Interviewer: What kind of surface does the binder cover on the YbaK/aminoacyl-tRNA synthetase-associated domain-containing protein from Aliarcobacter cryaerophilus?

Designer: A mostly greasy one. Nonpolar side chains from helices and strands make up much of it, with strand backbone available for hydrogen bonds and charged residues among them. The binder is a nanobody, and its three variable loops (CDRs) do most of the work. The structures are modelled, and every verdict on binding comes from a computed estimate of the interface, not from a measurement.

Interviewer: Here are the two starting sequences, each numbered straight along the chain.
Target: MCKFNKIKHKNVITCTEAVIERKISLKQELKTLLLDVNSRIIAVHIRGSDRLKIRNIKKIFKTKNIFFVEKEFLNYVNLDKGRINPWNINFCQYNLICLNIFNNKFMATNNGKFDEGIIFKTDELLKIENIILGKFGENK
Starting nanobody: QVQLQESGGGLVQAGGSLRLSCAVSGISVSDANMYWYRQAPGKQRELVAIILPDGDILYADSAKGRFTISRDNTKNTVYLQMDNLKPEDTAVYYCNAQKLITHYWGQGTQVTVSS

Predicted complex (target, then binder):
Amino acid sequence: MCKFNKIKHKNVITCTEAVIERKISLKQELKTLLLDVNSRIIAVHIRGSDRLKIRNIKKIFKTKNIFFVEKEFLNYVNLDKGRINPWNINFCQYNLICLNIFNNKFMATNNGKFDEGIIFKTDELLKIENIILGKFGENK
Amino acid sequence: QVQLQESGGGLVQAGGSLRLSCAVSGISVSDANMYWYRQAPGKQRELVAIILPDGDILYADSAKGRFTISRDNTKNTVYLQMDNLKPEDTAVYYCNAQKLITHYWGQGTQVTVSS
């Protein structure tokens, strides 16, 4: 795992809380969403300022059976909302990464803890396994 | 069947240039994400550049300002123009086409940059 700048702060679960506690913009917060796509678990990485563009995920998987993973599944894999990041989800079959993330040289996300974030060079995302680059986020 | 054939690699002195080509059959380069990757000995394969069907391009930081990805839809070919080459650019360069969730790989072409 590449060296990251760590930030200790109050507990953060949401992107809005991350803006306050990590002193970053919503466009710099990385939001990692886990989806159940025809019984495959995948990760989608978008900016905190964006909503998921599910239409484009349906297209590449050729299915309408797309759901957010349940809290029960998160508990099973020892994760929770606010503690999911690109480096603690090795069980995911694909990592869908939105291109507009790379408009930032640096991004921030949680360090697998509610009270600790990381700032990392955005290109570190290109080193993770099974990536699919595309347009997976859209302005709210 | 989808086939990708890289060419244009070779030995070049630092500061020089090479143009890699990736000839594609079985799919249209305008309908796929087209990637260039590279892998140096003892290192993980890393992304260099991608061009999307709509023409949007991303470069890895190591390639920005020195490398240019392009494609020619009439020849169904993708290119990587590499300028101001450095010894650390020495690697096998791979073309990859991604349609839907499937990735198709070429066999790679060796680029060696001497100091």
């Amino acid at each position: 795992m590449c060296k990251f700048n760590k930030i200790k702060h109050k507990n953060v679960i949401t992107c809005t809380e991350a803006v306050i506690e990590r002193k970053i913009s919503l466009k710099q917060e990385l939001k990692t969403l886990l989806l159940d796509v025809n019984s495959r678990i995948i990760a989608v990485h978008i900016r905190g300022s964006d909503r998921l563009k599910i239409r484009n995920i349906k297209k590449i998987f050729k299915t309408k059976n797309i759901f957010f993973v349940e809290k029960e599944f998160l508990n099973y894999v020892n994760l929770d909302k606010g503690r999911i990041n690109p480096w603690n989800i090795n069980f995911c079959q694909y990592n869908l990464i939105c291109l507009n993330i790379f408009n930032n040289k640096f991004m921030a996300t949680n360090n697998g803890k509610f009270d600790e974030g990381i700032i990392f060079k955005t290109d570190e995302l290109l080193k993770i396994e099974n990536i699919i680059l595309g347009k997976f986020g859209e302005n709210k | 069947q989808v086939q990708l054939q890289e060419s244009g690699g070779g030995l070049v002195q630092a500061g020089g240039s090479l143009r890699l080509s990736c000839a594609v059959s079985g799919i249209s380069v305008s309908d796929a994400n087209m990637y260039w990757y590279r892998q140096a000995p003892g290192k993980q394969r890393e992304l260099v550049a991608i061009i999307l069907p709509d023409g949007d391009i991303l470069y890895a930081d190591s390639a920005k300002g020195r490398f240019t990805i392009s494609r020619d839809n009439t020849k169904n070919t993708v290119y990587l123009q590499m300028d101001n080459l450095k010894p650390e650019d020495t690697a096998v360069y791979y073309c990859n086409a991604q349609k839907l969730i499937t990735h198709y790989w070429g066999q790679g072409t060796q680029v060696t940059v001497s100091s």

Designer: On the target, I60, F61, L99, F102 and L126 are the greasy helix residues, and I131, I132 and L133 lie on a strand. K135 and D123 bring charge. On the binder, L52 and L58 in CDR2 meet the helix residues, D54 and D56 pair with target K135, and N33 and Y35 in CDR1 hydrogen-bond to the backbone of target L133. CDR3 supplies Q98, L100 and I101.

Interviewer: The first trial is I101P, in CDR3. How does it fare?

Designer: It ranks worse, so the parent sequence stays as it is. I101 rests against target F61, Y94 and I132, while P101 keeps only Y94. Binder L100 picks up I132 but gives up K62. A likely reason is that proline offers less nonpolar surface here than isoleucine.

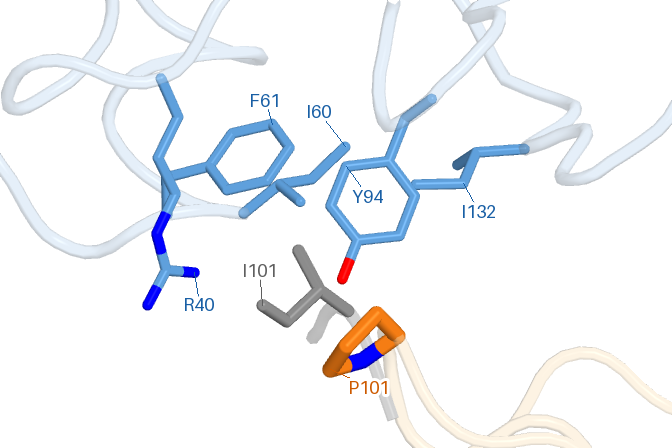
I101P in close-up, with the old side chain in gray, the new one in orange and target residues R40, I60, F61, Y94 and I132 in blue. Each close-up shows one of several predicted models, with close polar atoms joined by dashes; only those that persist from model to model count as bonds in the text.

Interviewer: The next trial moves to CDR2, with L58D. What happens there?

Designer: Predicted binding is far weaker, and the replacement is dropped. L58 sits against target L99 and F102, both nonpolar. With D58 the model finds no placement it trusts, so there are no new contacts to read. Presumably a negative charge is a poor partner for two greasy side chains.

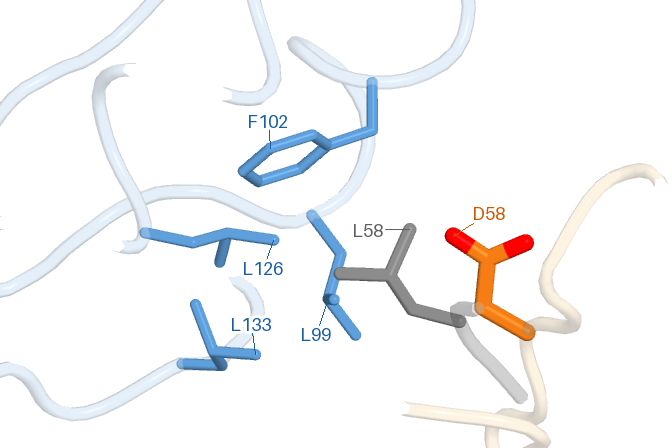
L58D in close-up, beside target residues L99, F102, L126 and L133.

Interviewer: Then Q98W, back in CDR3. Does a large aromatic side chain suit that position?

Designer: It is expected to be a much weaker binder, and the parent sequence is kept. Q98 touches target I132. Tryptophan is nonpolar enough for that neighbor, but it is also far bulkier than glutamine, and size may be the trouble. The modelled complex is too uncertain to show where W98 would go.

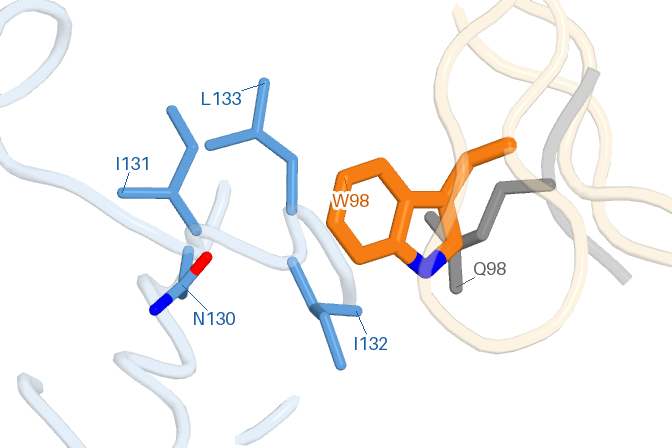
Q98W in close-up, with target residues N130, I131, I132 and L133.

Interviewer: Position 101 comes up again, this time as I101L. Is that swap noticed at all?

Designer: Yes, it ranks worse, and isoleucine stays. L101 still meets target F61 and Y94, and it trades I132 for I60. Both side chains are nonpolar and the same size, so the contacts don't really explain the drop. The difference in branching may matter, but that is a guess.

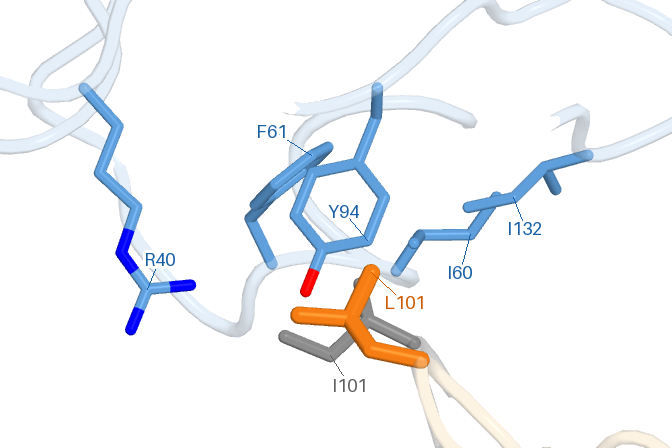
I101L in close-up, near target residues R40, I60, F61, Y94 and I132.

Interviewer: Next is D54L, in CDR2. What does leucine do in place of the aspartate?

Designer: Predicted affinity is far lower, so D54 remains. In the parent sequence, D54 forms a salt bridge with target K135. Leucine carries no charge and cannot form one, which probably accounts for much of the loss. The model gives no dependable position for L54.

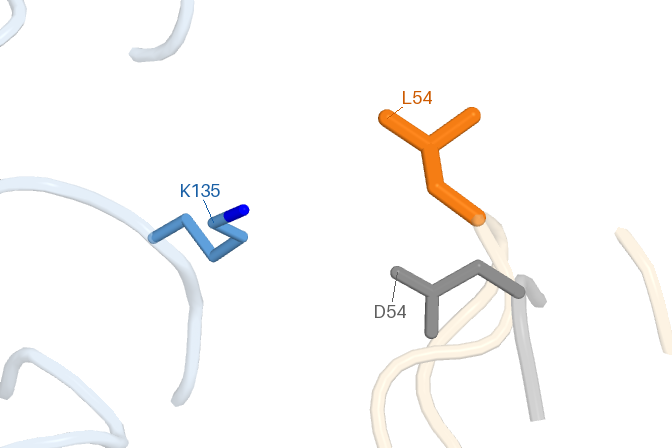
D54L in close-up, facing target residue K135.

Interviewer: L52K puts a lysine into the same loop. How does that one come out?

Designer: It ranks far worse and is not carried forward. L52 lies against target L99, a nonpolar contact. Lysine brings a positive charge to that greasy neighbor, a plausible reason for the fall. Once more the predicted pose is too doubtful to supply replacement contacts.

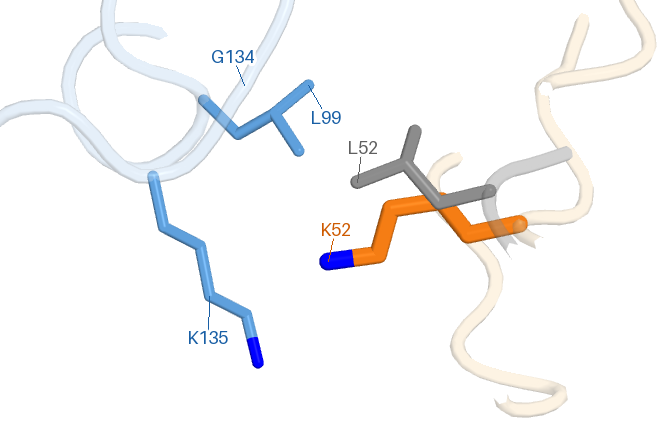
L52K in close-up, with target residues L99, G134 and K135.

Interviewer: D54N is a much gentler change than D54L. Asparagine is nearly the same size as aspartate, so what is the prediction?

Designer: Still a much weaker binder, and the aspartate stays. This trial is instructive because the shape hardly changes while the negative charge disappears. The salt bridge to target K135 goes with it, and the model is left without a reliable pose. The inference is that charge, more than size, is what position 54 supplies.

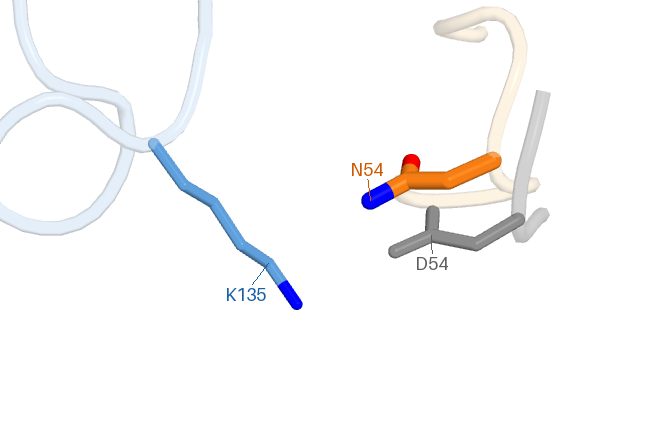
D54N in close-up, facing target residue K135.

Interviewer: Now H103F, toward the end of CDR3. What does phenylalanine do there?

Designer: It ranks better, and F103 joins the parent sequence. H103 makes only marginal contact with target I131 and I132, whereas F103 settles against I132. The likely gain is a more nonpolar ring beside a nonpolar residue. Elsewhere, binder D61 gains a salt bridge with target K105, and I101 lets go of I132.

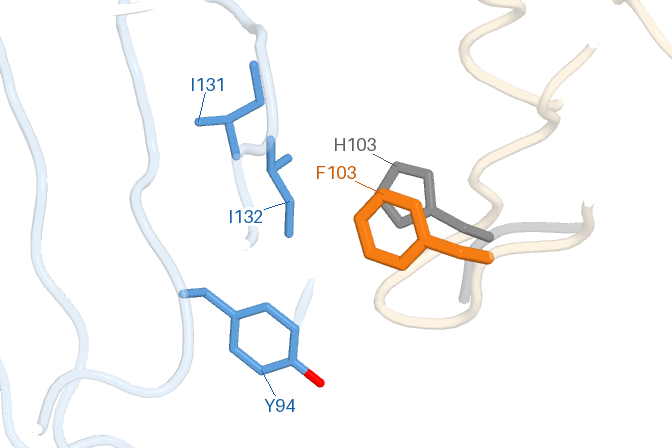
H103F in close-up, beside target residues Y94, I131 and I132.

Interviewer: With F103 in place, L58V trims the CDR2 leucine slightly. Is valine enough?

Designer: No, it is predicted to bind worse, and L58 stays. V58 actually touches both target L99 and F102, where L58 in this parent sequence touches F102 alone. But binder D56 loses its packing against K135, and F103 loses I132. Valine's smaller size may be the cause, though the contacts at position 58 itself don't show it.

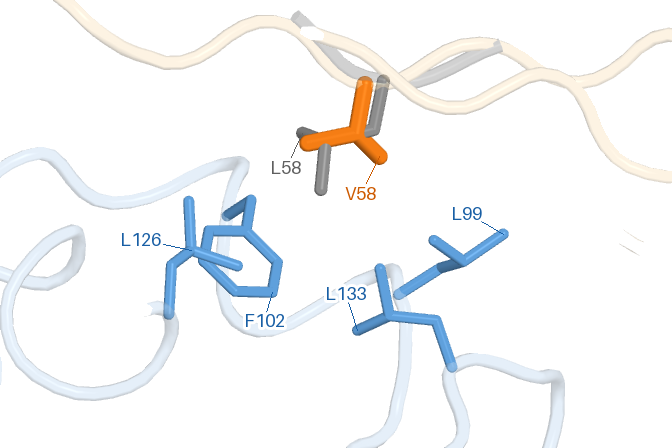
L58V in close-up, near target residues L99, F102, L126 and L133.

Interviewer: Y35F, in CDR1, removes a single hydroxyl group. Does that matter?

Designer: Predicted binding is far weaker, and the tyrosine is retained. The side chain of Y35 hydrogen-bonds to the backbone of target L133. Phenylalanine keeps the aromatic ring but cannot make that bond, which probably explains the damage. No believable pose emerges for F35.

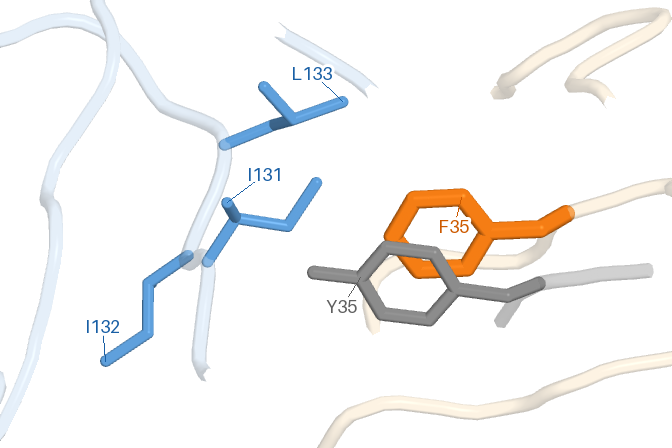
Y35F in close-up, with target residues I131, I132 and L133.

Interviewer: Position 54 is tried once more, as D54Y. Can a large aromatic residue stand in for the aspartate?

Designer: It ranks worse, so the parent sequence is unchanged. Y54 finds no lasting partner on the target, and the salt bridge to K135 is gone. There is some compensation: binder Q44 hydrogen-bonds to the backbone of target K127, the backbone of I101 bonds to Y94, and F103 also reaches Y94. It isn't enough, which again fits a need for negative charge opposite K135.

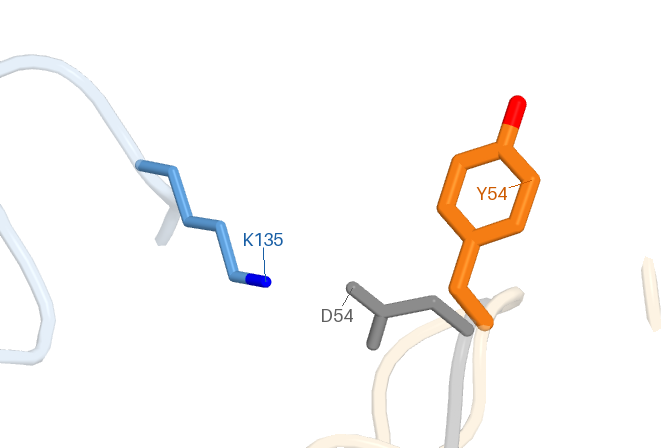
D54Y in close-up, facing target residue K135.

Interviewer: N33V returns to CDR1. What does valine do there?

Designer: Predicted affinity falls a long way, and N33 is kept. Its side chain hydrogen-bonds to the backbone of target L133. Valine has no polar group to offer, so that bond is lost, the probable reason for the result. The model cannot place the complex with any certainty.

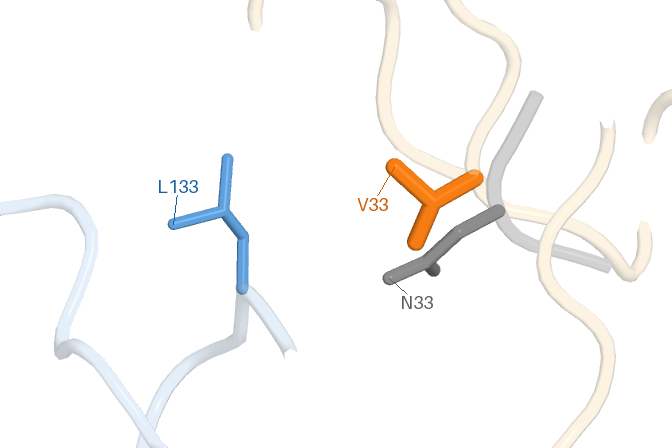
N33V in close-up, beside target residue L133.

Interviewer: L100G strips away a whole side chain in CDR3. What becomes of the interface?

Designer: It is predicted to bind better, and G100 enters the parent sequence alongside F103. That is surprising from the contacts: L100 lies against target I60 and K62, while G100 only grazes I60 and I132. The contacts listed show a loss, not a gain, so they leave the improvement unexplained. What can be said is that leucine's contacts here are dispensable in the prediction.

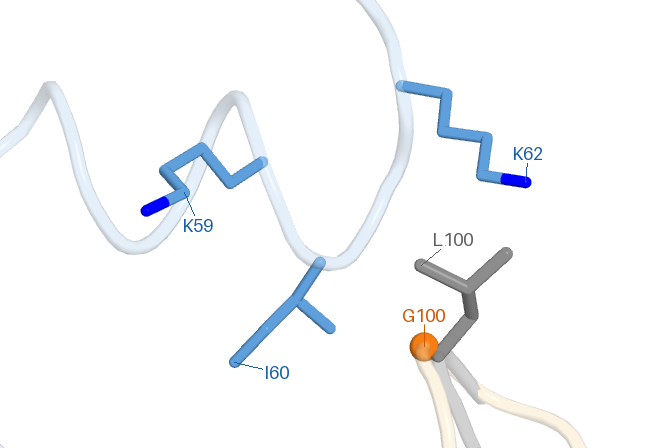
L100G in close-up, with target residues K59, I60 and K62.

Interviewer: Position 35 gets a second look with Y35H. How does histidine compare with tyrosine?

Designer: It ranks better, so the parent sequence now carries H35, G100 and F103. By this point Y35 has only slight contact with target I132 and L133, without its earlier hydrogen bond, so there is less to lose. H35 makes no lasting contact of its own, and the contacts don't account for the gain. Histidine, unlike the phenylalanine tried earlier, is polar, which may help, but the two were tested in different parent sequences.

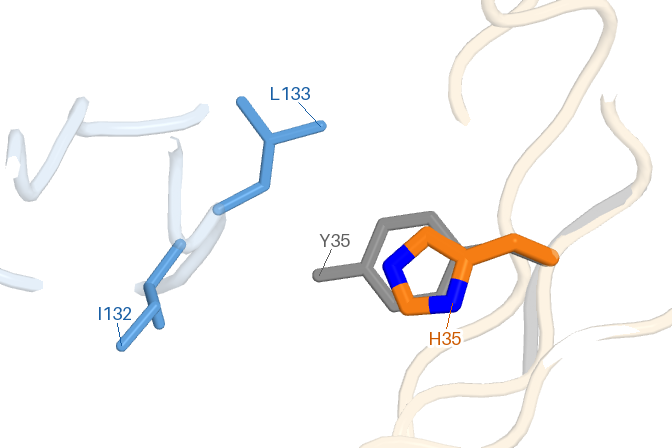
Y35H in close-up, near target residues I132 and L133.

Interviewer: Back in CDR2, the next trial is L58P. What does proline do at that position?

Designer: It ranks far worse and is discarded. L58 now touches target F102 and L133, while P58 meets only L99. Neighboring Y59 gains contact with F102 and a hydrogen bond to D123, and Q44 reaches K127. Against that, D61 loses its salt bridge with K105 and its backbone hydrogen bond to D123. Proline's smaller nonpolar surface may be part of the reason.

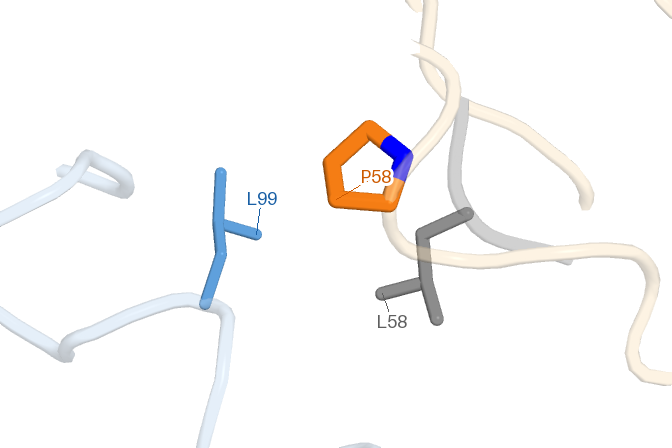
L58P in close-up, with the old binder laid onto the new pose beside target residue L99.

Interviewer: And L58R, which puts a long, positively charged side chain there?

Designer: Predicted binding is much weaker, and leucine holds its place. R58 does find partners, lying along target L99 and hydrogen-bonding to N103. It gives up F102 and L133, though, and D61 no longer packs against D123. A charged group in a largely nonpolar setting is the likely problem, and one new hydrogen bond doesn't make up for it.

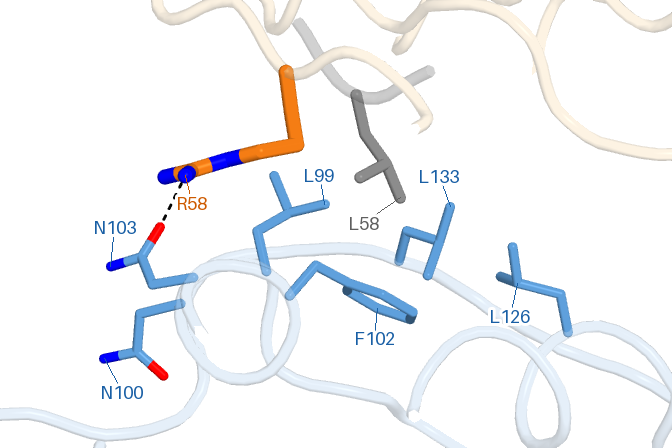
L58R in close-up, with target residues L99, N100, F102, N103, L126 and L133.

Interviewer: That was the last trial. Which sequence stands at the end?

Designer: The one carrying Y35H/L100G/H103F, which ranks far better than the starting nanobody.
Final nanobody: QVQLQESGGGLVQAGGSLRLSCAVSGISVSDANMHWYRQAPGKQRELVAIILPDGDILYADSAKGRFTISRDNTKNTVYLQMDNLKPEDTAVYYCNAQKGITFYWGQGTQVTVSS

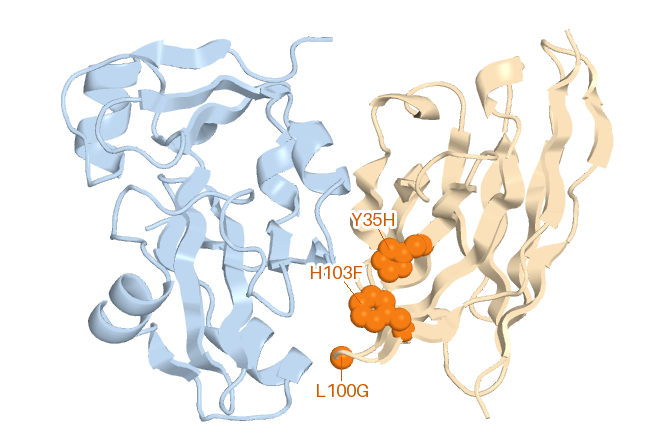
The whole final complex, with the target in pale blue, the binder in pale orange and the side chains that differ from the start as orange spheres.

Interviewer: So what does this target want from a binder?

Designer: The predictions favor a nonpolar center with a few exact polar contacts. Position 58 wants leucine: valine ranks worse, and aspartate, proline and arginine far worse. L52 serves target L99, and lysine is a poor substitute. At 101, isoleucine is favored over both leucine and proline.

Position 54 wants a negative charge opposite target K135, since leucine, asparagine and tyrosine all lose ground. N33 should keep a side chain able to hydrogen-bond to the backbone of L133.

In CDR3, phenylalanine at 103 suits the greasy I132, glycine at 100 is favored over leucine, and tryptophan at 98 is best avoided. At 35, histidine is favored and phenylalanine is not, though the reason is uncertain. L47, I50, D56 and D61 also touch the target in the final model, but no trial replaces them, so their importance is inferred from contacts alone. Whether any of these sequences binds in reality remains unknown.